# Editing a minibinder against the HigB toxin

The target is a HigB family toxin from a type II toxin-antitoxin system.

Target sequence: MRLIGAQKLIKFAAEHADAGKQLSAWQKTVKAVDWNTSADVLNTFRNAKIIKGHRARFKIVGNKYRLIVEIDYEAKVVEVRFVGPHSEYDAIDATTV

Starting binder: QSPPERVAELVASGELSERERAFPAEIFRIARINGEDSPEPLGILASMFVDELEQEIEEKANQ

Folding the sequences together gives this model.
Amino acid sequence: MRLIGAQKLIKFAAEHADAGKQLSAWQKTVKAVDWNTSADVLNTFRNAKIIKGHRARFKIVGNKYRLIVEIDYEAKVVEVRFVGPHSEYDAIDATTV
Amino acid sequence: QSPPERVAELVASGELSERERAFPAEIFRIARINGEDSPEPLGILASMFVDELEQEIEEKANQ
């Protein structure tokens, strides 16, 4: 998949070094996969959650951090919409961020 | 070649836009302020930058 908005991940990793390894690994995995459906997302990331509007949520460092992406399966694009602490995730609308 | 050396090479190449050159410097400054400027955290950040720059180079080569 082509990854857009990775600057959000890199900035977050600079602010939160404990997330760096898992964000780097997530970035590499997403760039290497070819997703056609939401089932493919769950096959790659077992603990992911599928969200309305062609979105997925991922957990980073257990429950500490949340990552939301928007996925265009036809264009093969993954766009980073949000990365942040669990408490910030609870305050946002995952379908519109 | 290490990821930090690769980032420095790309920044010095003249192939990057002003925005592309400015972003690594901003990120390394943030890491320093947060005390995350040791070799391992910086190496991870540099690796993430290389992955983004390699994506752009590959896309340009396919045009």

All structures and outcomes here come from computed predictions, and no affinity has been measured.

## 1. M48→S

The first variant makes the edit M48→S in helix 3 of the starting binder, our initial reference, and predicted affinity decreases sharply. In the reference, M48 lies against target L9, I10, L23, S24 and Q27, and also makes a backbone hydrogen bond to Q27.

Methionine is long and flexible enough to settle among those side chains, whereas serine is short and polar. The variant cannot be placed on the target with confidence, so its contacts are unknown, but a likely explanation is that it leaves a hydrophobic patch unfilled. The reference keeps M48.

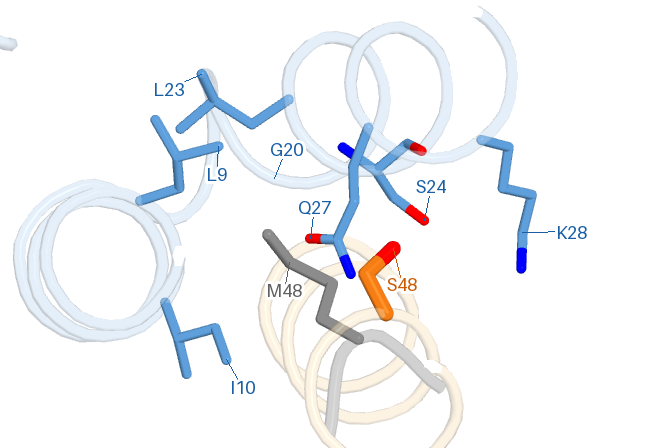
M48→S laid onto the reference pose, with the old side chain in gray, the new one in orange, and target L9, I10, G20, L23, S24, Q27 and K28 in blue. In every panel, a dashed line is a polar contact in that particular model; some don't hold up in repeat predictions, and the text doesn't count them.

## 2. F23→Y + E52→Q

With F23→Y + E52→Q, predicted affinity is essentially unchanged. On binder helix 2, tyrosine keeps phenylalanine's contact with target Q7 and adds a hydrogen bond to its backbone. On helix 3, glutamine still touches target A6, but exchanges glutamate's salt bridge with K31 and hydrogen bond to Q27 for hydrogen bonds to K31 and the L3 backbone.

Elsewhere, binder I30 loses target K11, and binder D51 rests against K31 in place of its backbone hydrogen bond. These gains and losses may cancel. Neither edit is carried forward.

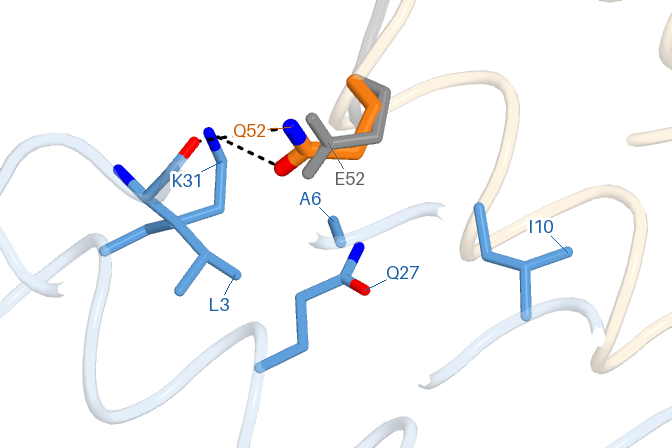
E52→Q with target L3, A6, I10, Q27 and K31.

## 3. A31→V + N34→D

Pairing A31→V + N34→D on binder helix 2 causes a large decrease in predicted affinity. In the reference, A31 sits against target A14, while N34 only grazes A14 and E15. The variant has no reliable modelled placement.

Valine may crowd a spot suited to alanine, and aspartate may be repelled by target E15. Because the edits come together, their effects cannot be separated, and both are dropped.

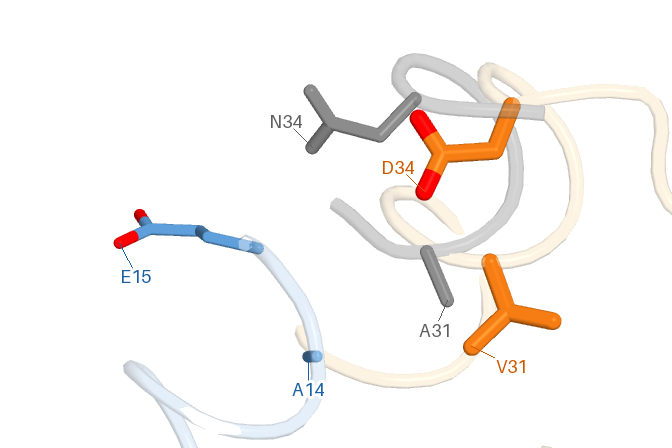
A31→V + N34→D with target A14 and E15.

## 4. M48→D

The edit M48→D puts an acid on binder helix 3, and predicted affinity decreases steeply. As with serine, the modelled complex is too uncertain to read. Aspartate lacks methionine's reach toward target L9, I10 and L23, and burying its charge beside them would probably be costly, since nonpolar neighbours cannot replace the water it sheds. M48 stays.

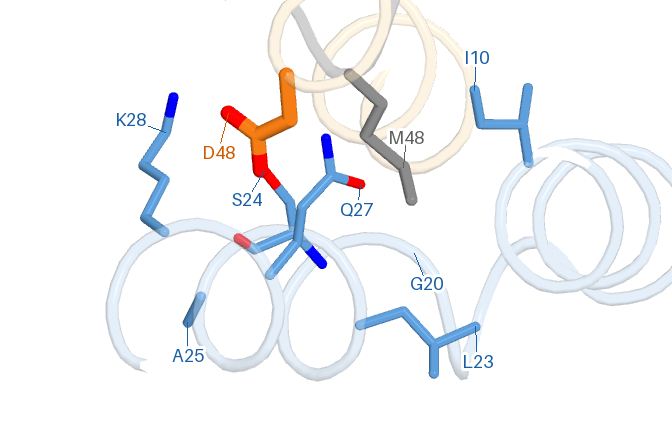
M48→D laid onto the reference pose, with target I10, G20, L23, S24, A25, Q27 and K28.

## 5. I30→E + Q55→E

For I30→E + Q55→E, predicted affinity decreases. In the reference, I30 on binder helix 2 leans on target K11 and A14, and Q55 on helix 3 hydrogen-bonds to target K31 and the L3 backbone.

Glutamates near lysines might look attractive, but no dependable binding arrangement emerges. E30 gives up hydrophobic surface, and E55 loses the amide that can donate a hydrogen bond to a backbone carbonyl. Either could contribute, and the reference is unchanged.

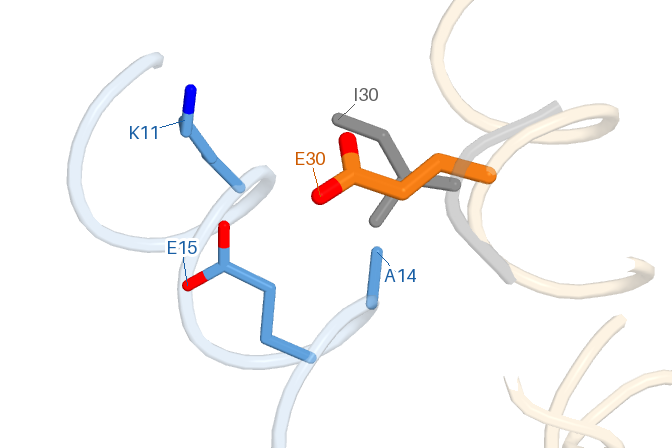
I30→E with target K11, A14 and E15.

## 6. P41→N

Near the start of binder helix 3, P41→N increases predicted affinity. Both proline and asparagine touch A17 in a target loop, so the contacts do not explain the gain. Releasing proline's backbone constraint might let the helix settle differently, though that is conjecture. This variant becomes the reference.

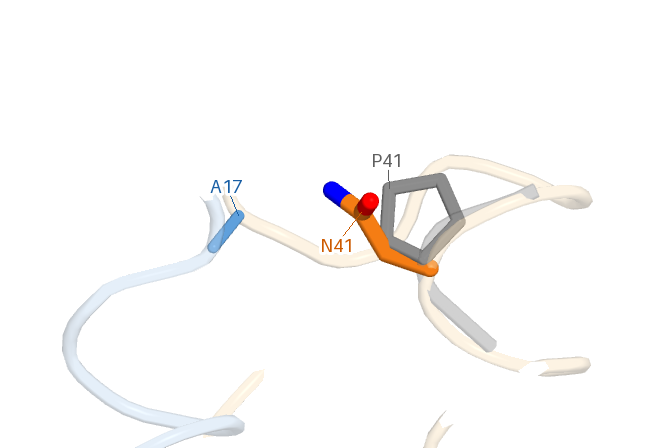
P41→N with target A17.

## 7. S47→D

S47→D, also on binder helix 3, leaves predicted affinity about level. Serine only brushes target K28, whereas aspartate forms a salt bridge with it. Meanwhile, binder E52 loses its hydrogen bond to target Q27.

That loss may offset the new bridge. Exposed charge pairs also tend to be worth little because water already stabilizes both partners, and K28 has binder D51 to pair with anyway. The reference retains S47.

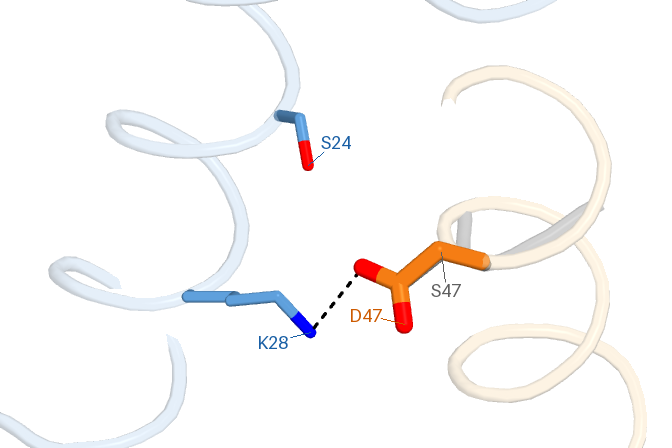
S47→D with target S24 and K28.

## 8. E36→V

In the loop between binder helices 2 and 3, E36→V brings an increase in predicted affinity. Glutamate contacts target A17, while valine meets both A14 and A17.

Alanine side chains offer nothing for a charge to pair with, so a compact hydrophobic residue is plausibly the better match for their methyl groups. V36 joins N41 in the reference.

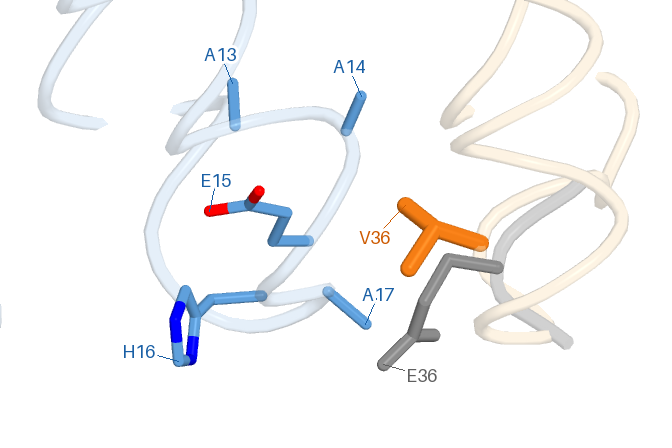
E36→V with target A13, A14, E15, H16 and A17.

## 9. D51→L

Predicted affinity increases with D51→L on binder helix 3. Aspartate's salt bridge with target K28 disappears, and leucine instead nestles against Q27, K28 and K31.

Lysine is charged only at its tip, and the carbon chain beneath can serve as a hydrophobic surface. Covering these stems appears to be worth more here than pairing with a charge. L51 is carried forward.

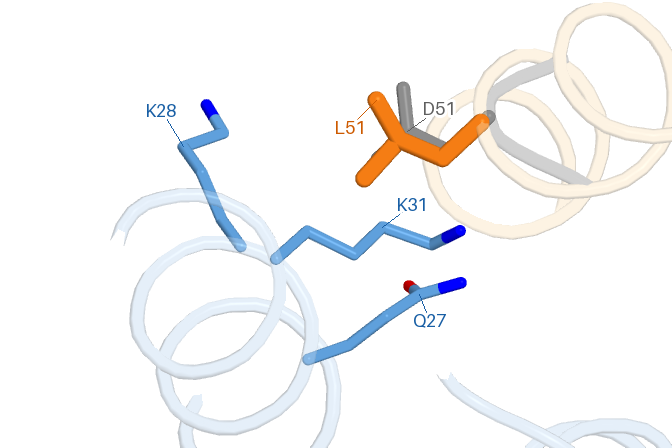
D51→L with target Q27, K28 and K31.

## 10. I27→Y + A31→V

I27→Y + A31→V enlarges two side chains on binder helix 2, and predicted affinity decreases. Both positions keep their target partners, I10 and K11 for Y27 and A14 for V31. Their neighbours do not: binder I30 loses target K11 and A14, and binder N34 loses E15. On helix 3, S47 gains a hydrogen bond to target S24, and M48 reaches target A13.

The added bulk may push part of helix 2 away. A31→V also appears in variant 3, but never alone, so its role remains uncertain. Neither edit is kept.

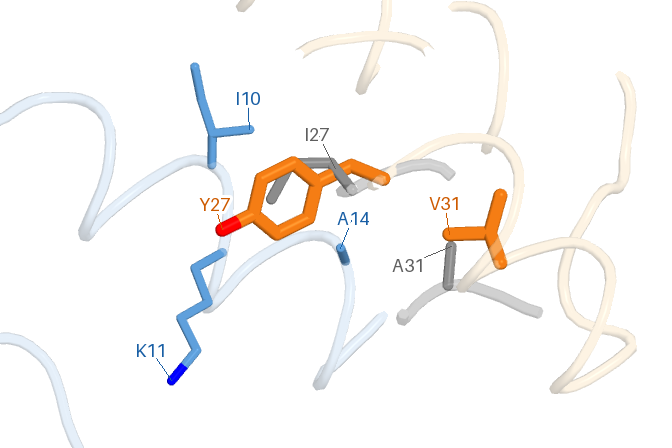
I27→Y + A31→V with target I10, K11 and A14.

## 11. F23→Q + M48→T

Combining F23→Q + M48→T decreases predicted affinity by a wide margin. On binder helix 2, F23 touches target Q7, but glutamine finds no lasting partner. On helix 3, threonine retains only target I10 from methionine's broad footprint, and nearby binder L51 loses target K31.

The result fits the earlier losses with short side chains at position 48, although removing the ring at 23 may contribute too. The reference stands.

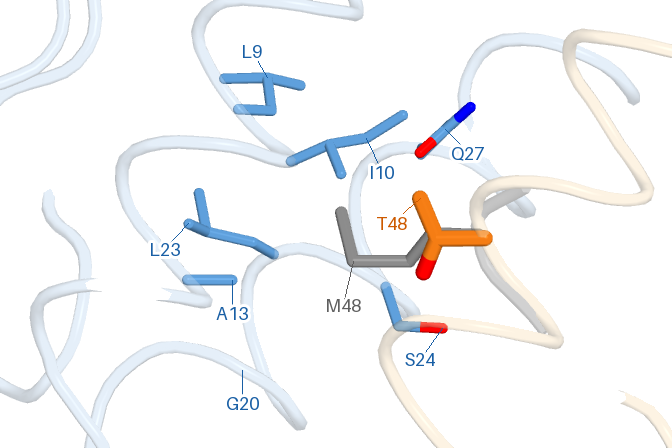
M48→T with target L9, I10, A13, G20, L23, S24 and Q27.

## 12. I30→V + M48→F

The variant I30→V + M48→F shows a decrease in predicted affinity. On binder helix 2, the shorter valine holds target A14 but no longer reaches K11. On helix 3, phenylalanine meets the same target residues as methionine, without the backbone hydrogen bond to Q27.

A rigid ring may fit this patch less comfortably than a flexible chain, or the lost K11 contact may be responsible. Both edits are set aside.

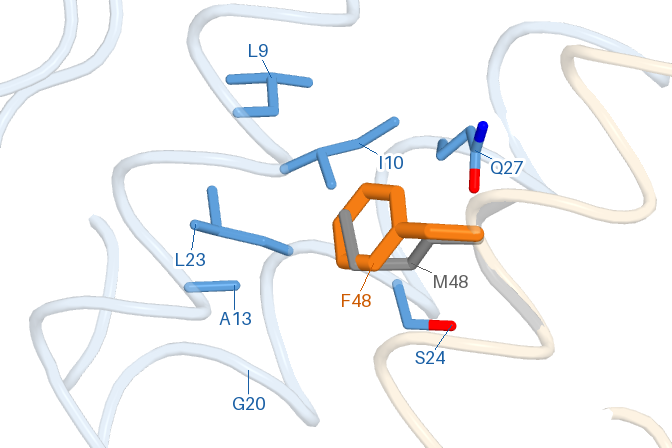
M48→F with target L9, I10, A13, G20, L23, S24 and Q27.

## 13. F49→Y

When F49→Y adds a hydroxyl to a ring on binder helix 3, predicted affinity decreases. Either ring rests against target I10, so the contacts offer no explanation. The hydroxyl may sit poorly in nonpolar surroundings, or simply need more room than is available. F49 remains in the reference.

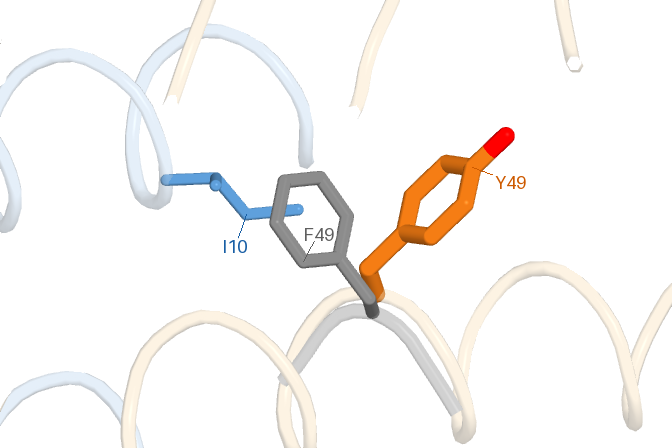
F49→Y with target I10.

## 14. L51→N

L51→N on binder helix 3 decreases predicted affinity. Leucine's packing against target Q27, K28 and K31 gives way to just a backbone hydrogen bond with K31.

Asparagine is close to leucine in size but polar. Since both it and aspartate fare worse than leucine, the gain in variant 9 probably reflects hydrophobic contact rather than charge removal alone. L51 is retained.

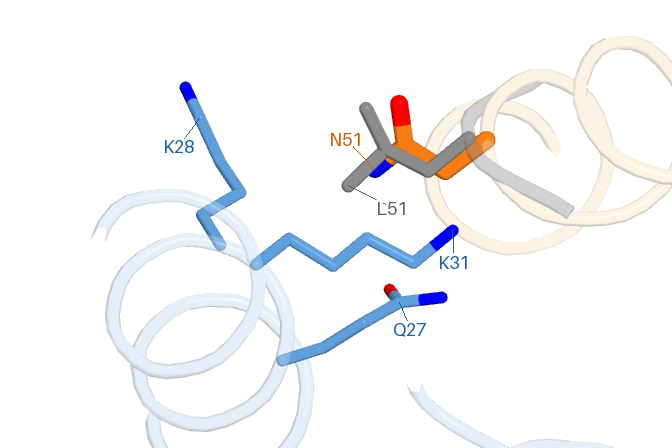
L51→N with target Q27, K28 and K31.

## 15. L45→I + F49→I

L45→I + F49→I places two isoleucines a turn apart on binder helix 3, and predicted affinity increases sharply. Their target partners are unchanged, with A13 and A14 beside position 45 and I10 beside position 49. The new contacts appear nearby, where binder M48 picks up target A13 and binder E52 picks up target I10.

The reshaped side chains may let the helix seat more snugly, though neither edit can take the credit alone. Both enter the reference.

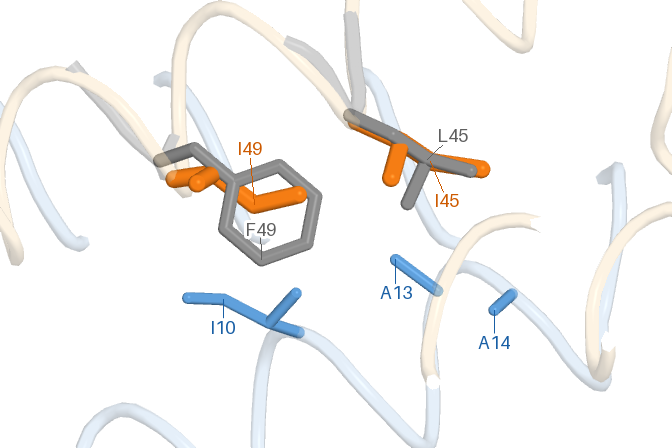
L45→I + F49→I with target I10, A13 and A14.

## 16. Q55→M

After Q55→M on binder helix 3, predicted affinity holds roughly steady. Glutamine's hydrogen bonds to target K31 and the L3 backbone are replaced by glancing contacts. Binder E52 gains a hydrogen bond to target Q7 but leaves A6, and binder L51 loses target K31.

Glutamine's bonds may add little net stability, or the new bond may compensate for them. The edit is not adopted.

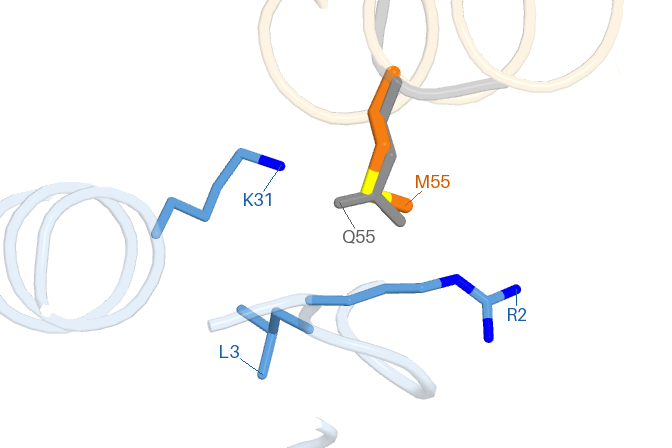
Q55→M with target R2, L3 and K31.

## The resulting design

Variant 15 is the best overall, with predicted affinity far above that of the starting binder and a confidently modelled interface. It carries E36→V + P41→N + L45→I + F49→I + D51→L.

Final binder: QSPPERVAELVASGELSERERAFPAEIFRIARINGVDSPENLGIIASMIVLELEQEIEEKANQ

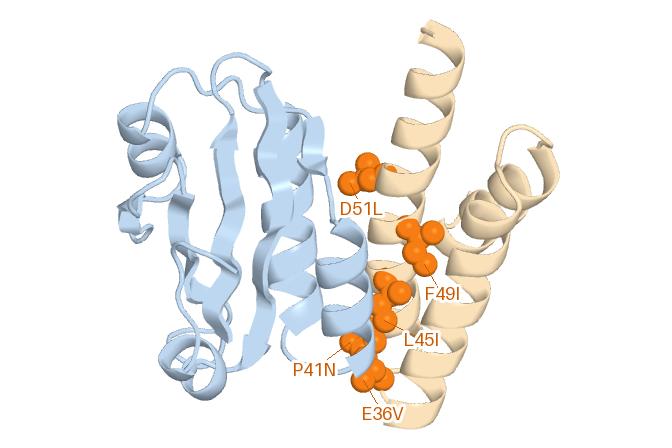
The whole final complex, with the target in pale blue, the binder in pale orange, and side chains that differ from the start as orange spheres.

## What this target wants from a binder

The predictions favor a closely fitted hydrophobic face centred on binder M48, whose long, flexible side chain spans target L9, I10, A13, L23, S24 and Q27. Around it they favor branched nonpolar residues: the isoleucine pair at binder 45 and 49 against target I10, A13 and A14, valine at 36 against A14 and A17, and leucine at 51 along Q27, K28 and K31. Asparagine is preferred to proline at binder 41, for reasons the contacts leave open.

On binder helix 2, the best model keeps hydrophobic F23, I27 and I30, small A31 and neutral N34 along the target helix from Q7 to E15. Toward the binder's C-terminus, Q55 hydrogen-bonds to target L3 and K31, although methionine is tolerated there, and E59 forms a salt bridge with target R2 that no variant tests.

The clearest things to avoid are short polar or charged residues at binder 48, tyrosine at 49, and aspartate or asparagine at 51. Extra bulk at 27 and 31 and acids at 30 or 34 also look unfavorable, though that evidence comes only from paired edits. Across these variants, predicted affinity benefits more from well-fitted nonpolar side chains than from added salt bridges or hydrogen bonds.